Interviewer: The target is an acetyltransferase from Cyanophyceae, possibly a single domain of it: MMTSEIIQLEKSQIDKASQILATAFNQDPFFQHVLPQEGKDKLLYGLWKNILRYCQPHHSTYTTPELKGIAVWIPPADYPINPLRFLLAGFYKLPFQIGLKRMRNFSVFRLLEKYHKQDMSVPHWYLLGLGVSPDYQGQGIGGSLIQPILKQADEQGLPCYLETDTHGAVRFYQRHGFEILRVGEEPVQFWTMKREPRISNNPGT

The starting binder is a nanobody, with both chains numbered sequentially: EVQLVESGGGVVQPGGSLRLSCVASRIDFSDYSFAWYRQTPGNQRDWLATIPRSGSGKYADSVKGRFTVSRDNAKNTVYLQMNSLRPEDTALYYCRDLLYSYWGQGTLVTVSS

Modelled complex:
């Protein structure tokens, strides 16, 4: 299969990439549960835009030249997430966009962070999001998008970590060397997963 | 549909050892990850250990160094070896398939003198 060229996302592409991610996550169980049905698409766009703004300085967001999908990583040096930078990326607006009552639905991030801290005591790559446009799904693009960091992680001897919330995603990550660590139940079922670096037995390296 | 059956529970003295087994059927066993949980009355099930499809087990801090999870793919069985048991380890122990979240019926472990 011919693989797509993988490039880093440019700052000027954040708006378009945010729309691609909003579309890719439209049916995601977590966002369907925590966001209001009215205005969900606009909220998803805003959330992904804030995430991409936050991650832009890390230079670890990957895409194809045609923006068919986006992989968003946090490097080992940039974990844990900085709360002030996170708010300033635009998340300070969220209570006004969904109301304080619905902000309780985001308490799951405390559980996600708890599992993350408990399970990942060493430097690691964190895959914050992976979305492929529905028009291009089933073409191996998701796998291609994560390869630059998977290869770098192997060279560095570092694990990778992620959370996901669909069976299909779990199976996809399993094919790329991720193993399930934990299963959470609230607000919807989710899996945490870890990939150990692939040991190359290359004597000349 | 996955079926999981735990066994090996019983009464044991503090400091003792016990080995739990979980036999899985109706699955391609080697393609699944499993975990052990325990539950005391009135509480949620607590995660103890995960055994991945391949690689080393992962453990909760409360049992690290005392419990060992393992698997025998030829026997479709997951094991939990429990050493240095304490009264607070008294609980109903469950195994769980991590992909589709099928649970066994549980096996009771009582640690008392």
């Amino acid at each position: 299969m011919m693989t797509s060229e993988i490039i880093q996302l440019e700052k000027s592409q954040i708006d378009k990439a945010s729309q691609i991610l909003a579309t890719a996550f439209n049916q995601d169980p977590f966002f369907q549960h925590v966001l209001p049905q009215e205005g969900k698409d606009k909220l998803l766009y805003g959330l992904w835009k804030n995430i991409l703004r936050y991650c832009q300085p890390h230079h670890s967001t990957y895409t194809t030249p045609e923006l068919k999908g986006i992989a968003v990583w946090i490097p080992p040096a940039d974990y844990p997430i900085n709360p002030l930078r996170f708010l300033l990326a635009g998340f300070y607006k969220l209570p006004f966009q969904i109301g304080l009552k619905r902000m309780r639905n985001f308490s799951v991030f405390r559980l996600l962070e708890k599992y993350h801290k408990q399970d990942m005591s060493v430097p690691h790559w964190y895959l914050l999001g992976l979305g492929v446009s529905p028009d291009y799904q089933g073409q191996g693009i998701g796998g291609s998008l994560i390869q630059p960091i998977l290869k770098q992680a192997d060279e560095q001897g570092l694990p990778c970590y992620l959370e996901t919330d669909t069976h299909g995603a779990v199976r996809f990550y399993q094919r790329h060397g991720f193993e399930i660590l934990r299963v959470g139940e609230e607000p919807v079922q989710f899996w945490t997963m870890k990939r150990e670096p692939r040991i190359s037995n290359n004597p000349g390296t | 549909e996955v079926q999981l059956v735990e066994s090996g529970g019983g009464v044991v003295q503090p400091g003792g050892s016990l080995r739990l087994s979980c036999v899985a059927s109706r699955i391609d066993f080697s393609d699944y990850s499993f975990a052990w949980y325990r539950q005391t009355p009135g509480n949620q099930r607590d995660w103890l250990a995960t055994i991945p499809r391949s690689g080393s087990g992962k453990y909760a801090d409360s049992v690290k160094g005392r419990f060992t999870v393992s698997r025998d793919n030829a026997k479709n069985t997951v094991y939990l070896q429990m050493n240095s048991l304490r009264p607070e380890d008294t609980a109903l122990y469950y195994c769980r398939d991590l992909l589709y979240s099928y649970w066994g019926q549980g096996t009771l472990v009582t640690v008392s003198s």

Designer: All the structures and binding effects here come from computation, not measurement.

Interviewer: What does R53L, in the binder's CDR2, do to binding?

Designer: It is predicted to weaken binding greatly. R53 forms a salt bridge with target E179 and a hydrogen bond to the backbone of Q174, and lies against both. Leucine keeps only a backbone hydrogen bond to E179. Binder S54 gains hydrogen bonds to E179, but binder D31 loses its salt bridge with target R171. A purely hydrophobic side chain may be a poor match for this polar spot.

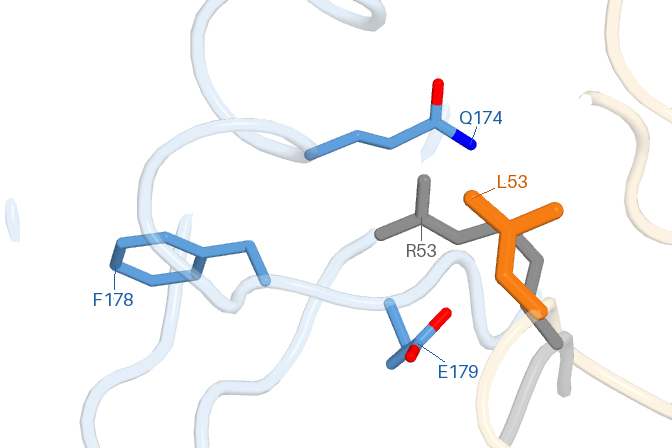
R53L beside target Q174, F178 and E179, with the old side chain gray, the new one orange and target residues blue. Throughout, dashed lines are the polar contacts of just the one model drawn; the description keeps to bonds found in a majority of the models.

Interviewer: What happens to affinity when Y100E is introduced into CDR3 of the starting design?

Designer: Predicted affinity rises, making this the best design so far. The tyrosine rests against target H167, which the glutamate only grazes. The contacts don't explain the gain, though a negative charge might suit the neighbourhood of target R171.

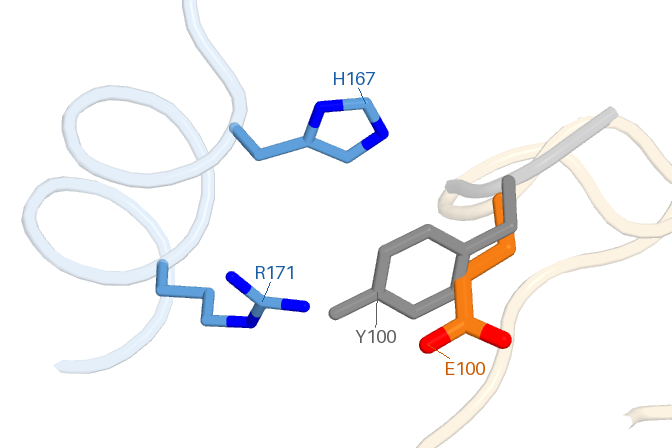
Y100E with target H167 and R171.

Interviewer: With E100 in place, how does T50P in CDR2 affect the thermodynamic favourability of binding?

Designer: It goes down in the prediction, so T50 stays. Threonine touches target L181, in a strand, and hydrogen-bonds to its backbone. Proline keeps the touch but has no hydroxyl for the bond, which plausibly accounts for the drop. Binder W47 picks up a bond to that backbone, while binder K58 loses one to target D119.

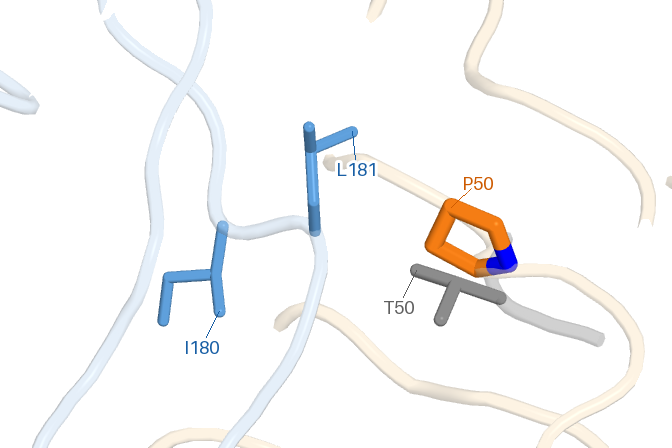
T50P with target I180 and L181.

Interviewer: Would R53T make the binder better?

Designer: Probably not; its predicted binding is far worse. Threonine hydrogen-bonds to target E179 through both backbone and side chain, and binder S54 adds a backbone bond there. However, arginine's salt bridge with E179 and its contacts with Q174 disappear. Simply offering E179 a polar group doesn't seem to be enough, and R53 stays.

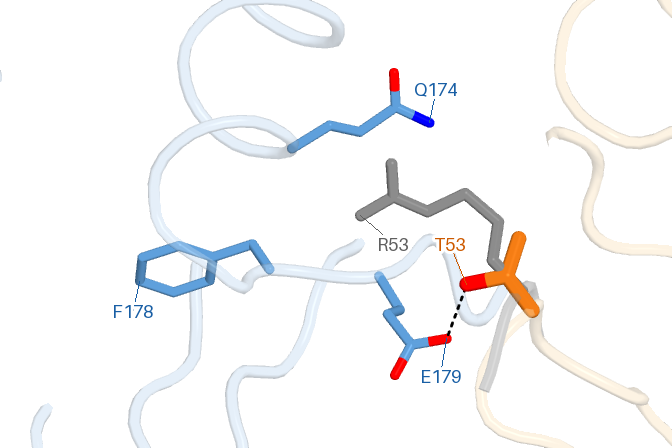
R53T with target Q174, F178 and E179.

Interviewer: Would K58L, in the framework-facing end of CDR2, be a gain or a loss for binding?

Designer: A predicted gain, and it joins E100 in the best design so far. Lysine lies against target D119 and hydrogen-bonds to its backbone. Leucine gives up that bond but still touches D119, and now meets L181 too. Pairing leucine with leucine probably buries hydrophobic surface worth more than the lost bond.

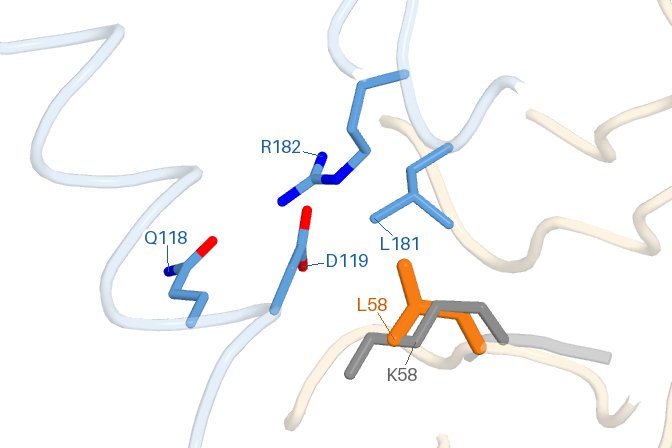
K58L with target Q118, D119, L181 and R182.

Interviewer: What does D31E in CDR1 do to that design's binding?

Designer: Nothing notable; predicted binding holds steady, and D31 is kept. By now the aspartate only brushes target Q174, and the longer glutamate finds no stable partner. The charge is the same, and there seems to be little contact to lose.

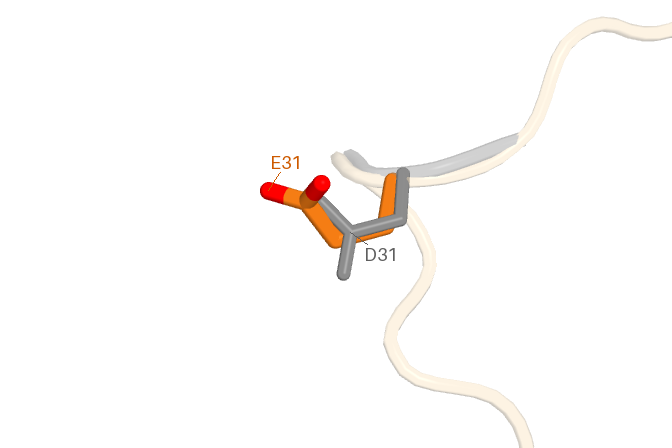
D31E, with no target residue near enough to be drawn.

Interviewer: What happens to affinity with L99Y in CDR3?

Designer: Computed affinity falls, so L99 remains. Leucine nestles against target H167, V170 and I180, with a backbone hydrogen bond to H167. Tyrosine keeps all that, adds a bond to the H167 backbone and reaches R171. The added contacts don't account for a loss. Perhaps the larger ring sits less comfortably between the target's helix and strand.

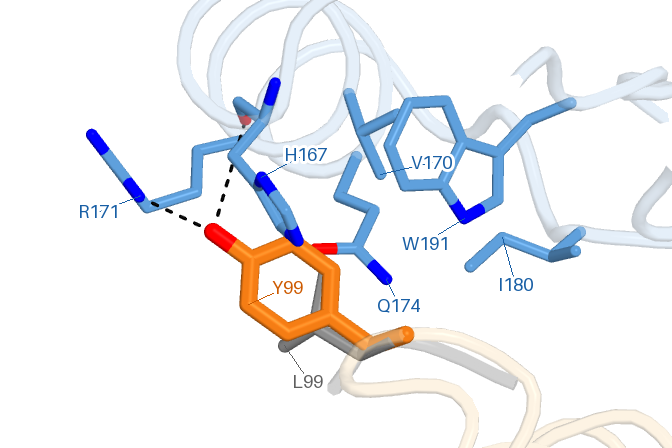
L99Y amid target H167, V170, R171, Q174, I180 and W191.

Interviewer: How does P52F in CDR2 affect the favourability of binding?

Designer: It drops steeply in the prediction. Proline sits against target E179, but with phenylalanine the complex cannot be modelled reliably, so I can't describe new contacts. The bulky ring may not fit so close to the strand, or the loop may need proline's rigidity. P52 stays.

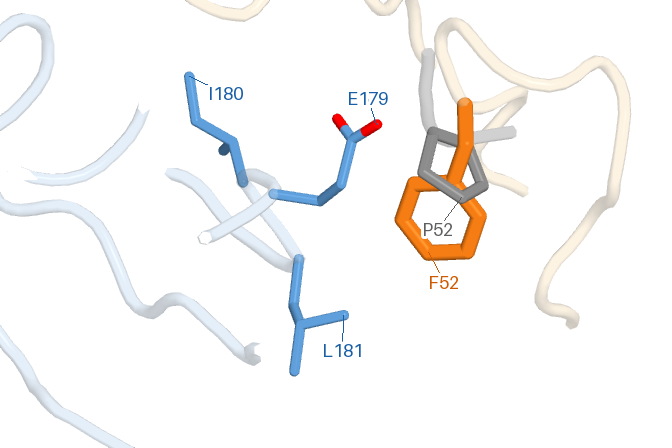
P52F with target E179, I180 and L181.

Interviewer: Would R96K in CDR3 improve the binder?

Designer: Probably not; predicted binding looks unchanged, and R96 is retained. Like arginine, lysine leans on target V183 and forms a salt bridge with E185, in a loop. Binder S101 also gains a hydrogen bond to E185. Either long, positive side chain appears able to do this job.

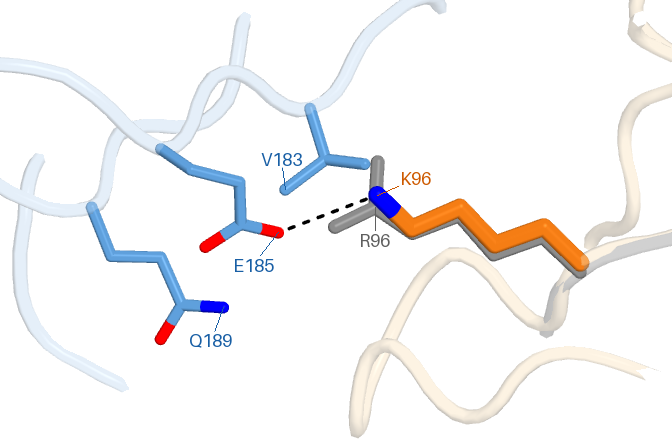
R96K with target V183, E185 and Q189.

Interviewer: Is S101Y, also in CDR3, a gain or a loss?

Designer: Neither one, by the prediction, so S101 stays. Serine hydrogen-bonds to target Q189. Tyrosine instead spreads across V183, G184, E185, Q189 and W191, and bonds to the backbones of G184 and F190. Meanwhile, binder L99 loses contact with target I180. That may offset the additions, and a broader footprint need not mean a better design.

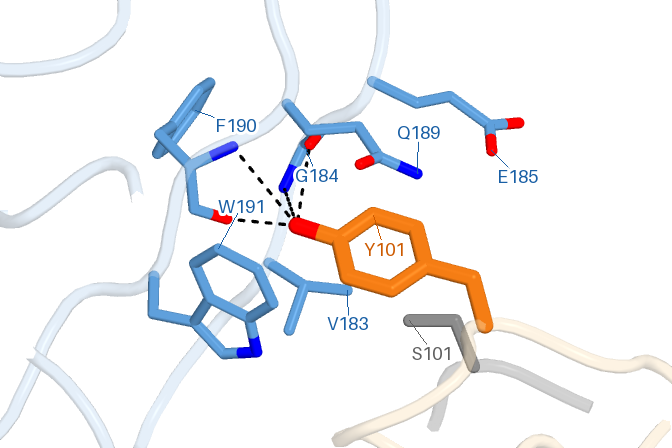
S101Y with target V183, G184, E185, Q189, F190 and W191.

Interviewer: What does R53K do to binding?

Designer: Modelled binding stays about level, and the mutation isn't carried forward. Lysine still touches target E179 and keeps the backbone bond, but loses the salt bridge and the contact with Q174. Elsewhere, binder S33 bonds to the backbone of target I180, S54 bonds to E179, and E100 forms a salt bridge with R171. These may compensate, which suggests that the salt bridge at 53 is replaceable.

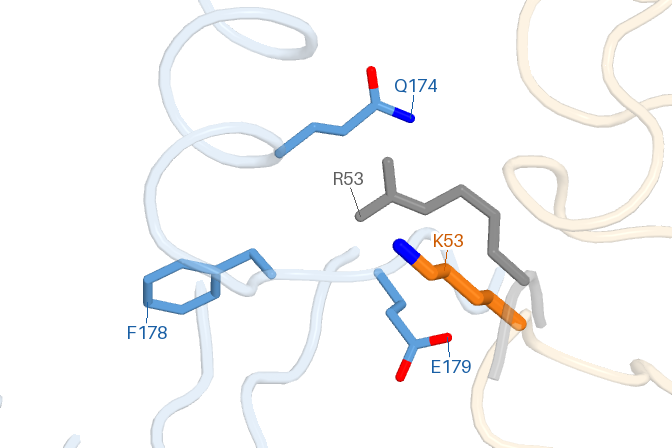
R53K with target Q174, F178 and E179.

Interviewer: What happens to affinity when T50M is introduced?

Designer: Predicted affinity falls sharply, and T50 remains. Like proline, methionine touches target L181 without bonding to its backbone. Binder R96 gains a bond to the backbone of target V183, but L98 loses contact with V183 and S54 loses a bond to E179. Both replacements point to the value of threonine's hydroxyl, and methionine's length may also disturb the fit along the strand.

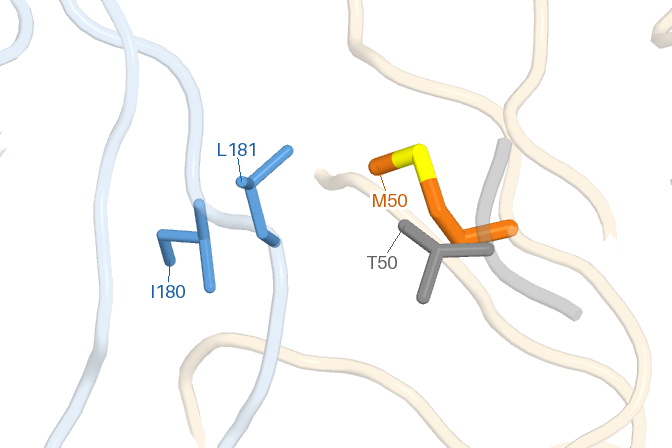
T50M with target I180 and L181.

Interviewer: How does R53N affect the favourability of binding?

Designer: It goes up in the prediction, giving a new best design so far. Asparagine keeps just the backbone bond to target E179, giving up the salt bridge and the contact with Q174. In CDR1, binder D31 now makes a backbone bond to Q174, and S33 settles against target I180 and bonds to its backbone. Binder L99 loses contact with V170.

A compact amide may let the neighbouring loop seat better. Since leucine and threonine fare so badly, neither smaller size nor polarity alone explains it, and the contacts at 53 itself don't account for the difference.

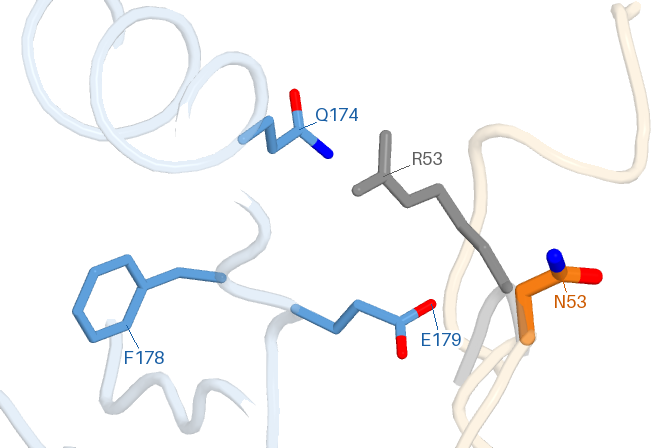
R53N with target Q174, F178 and E179.

Interviewer: With N53 carried forward, would S33R in CDR1 make the binder better?

Designer: Probably not; it is predicted to be far worse, so S33 stays. Serine fits against target I180 and hydrogen-bonds to its backbone. With arginine, no trustworthy arrangement of the complex emerges. My inference is that a long, charged side chain has no room where serine approaches the strand so closely.

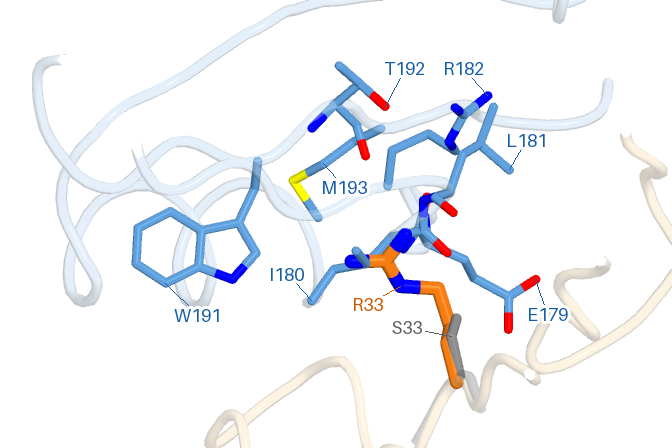
S33R, laid onto the earlier design's pose, with target E179, I180, L181, R182, W191, T192 and M193.

Interviewer: Would R96K be a gain or a loss now that N53 is present?

Designer: Neither one; predicted binding is again about the same, and R96 is kept. Lysine preserves both the contact with target V183 and the salt bridge with E185, so the two residues look interchangeable in this setting too.

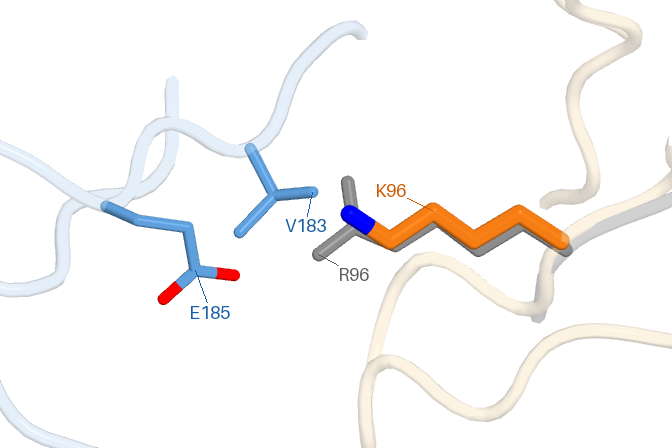
R96K with target V183 and E185.

Interviewer: Which design is best overall?

Designer: The one carrying R53N, K58L and Y100E, which is predicted to bind far better than the start: EVQLVESGGGVVQPGGSLRLSCVASRIDFSDYSFAWYRQTPGNQRDWLATIPNSGSGLYADSVKGRFTVSRDNAKNTVYLQMNSLRPEDTALYYCRDLLESYWGQGTLVTVSS

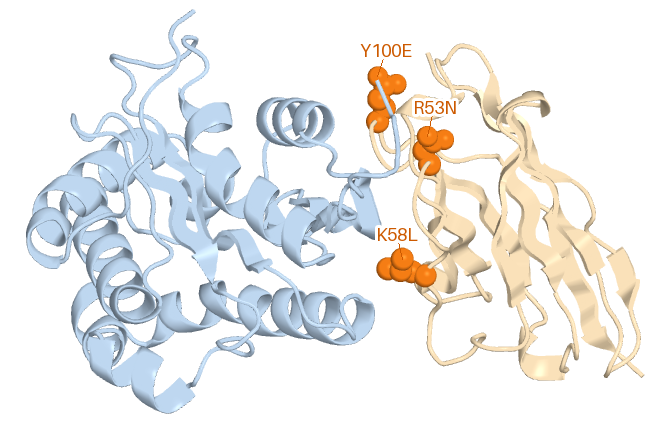
The whole final complex, with the target pale blue, the binder pale orange and side chains that differ from the start as orange spheres.

Interviewer: What does this target want from a binder?

Designer: The predictions favour a close fit along the target strand from E179 to V183. That means small hydroxyl side chains at binder 33 and 50, bonding to the backbones of I180 and L181, with P52, N53 and S54 gathered at E179. Asparagine does best among the residues tried at 53, ahead of arginine and lysine.

They also favour leucine at binder 58, against target L181, and at 99, against I180 and R171. Binder L98 covers I180 and V183 and makes a backbone bond to W191, while framework W47 lies against R182, though neither is varied here. Binder 96 suits arginine or lysine facing E185, and glutamate is preferred to tyrosine at 100. Positions 31 and 101 tolerate the replacements tried.

The predictions argue against added bulk at binder 33, 52 and 99, against losing the hydroxyl at 50, and against leucine or threonine at 53. On this surface they seem to reward a good fit more than extra contacts.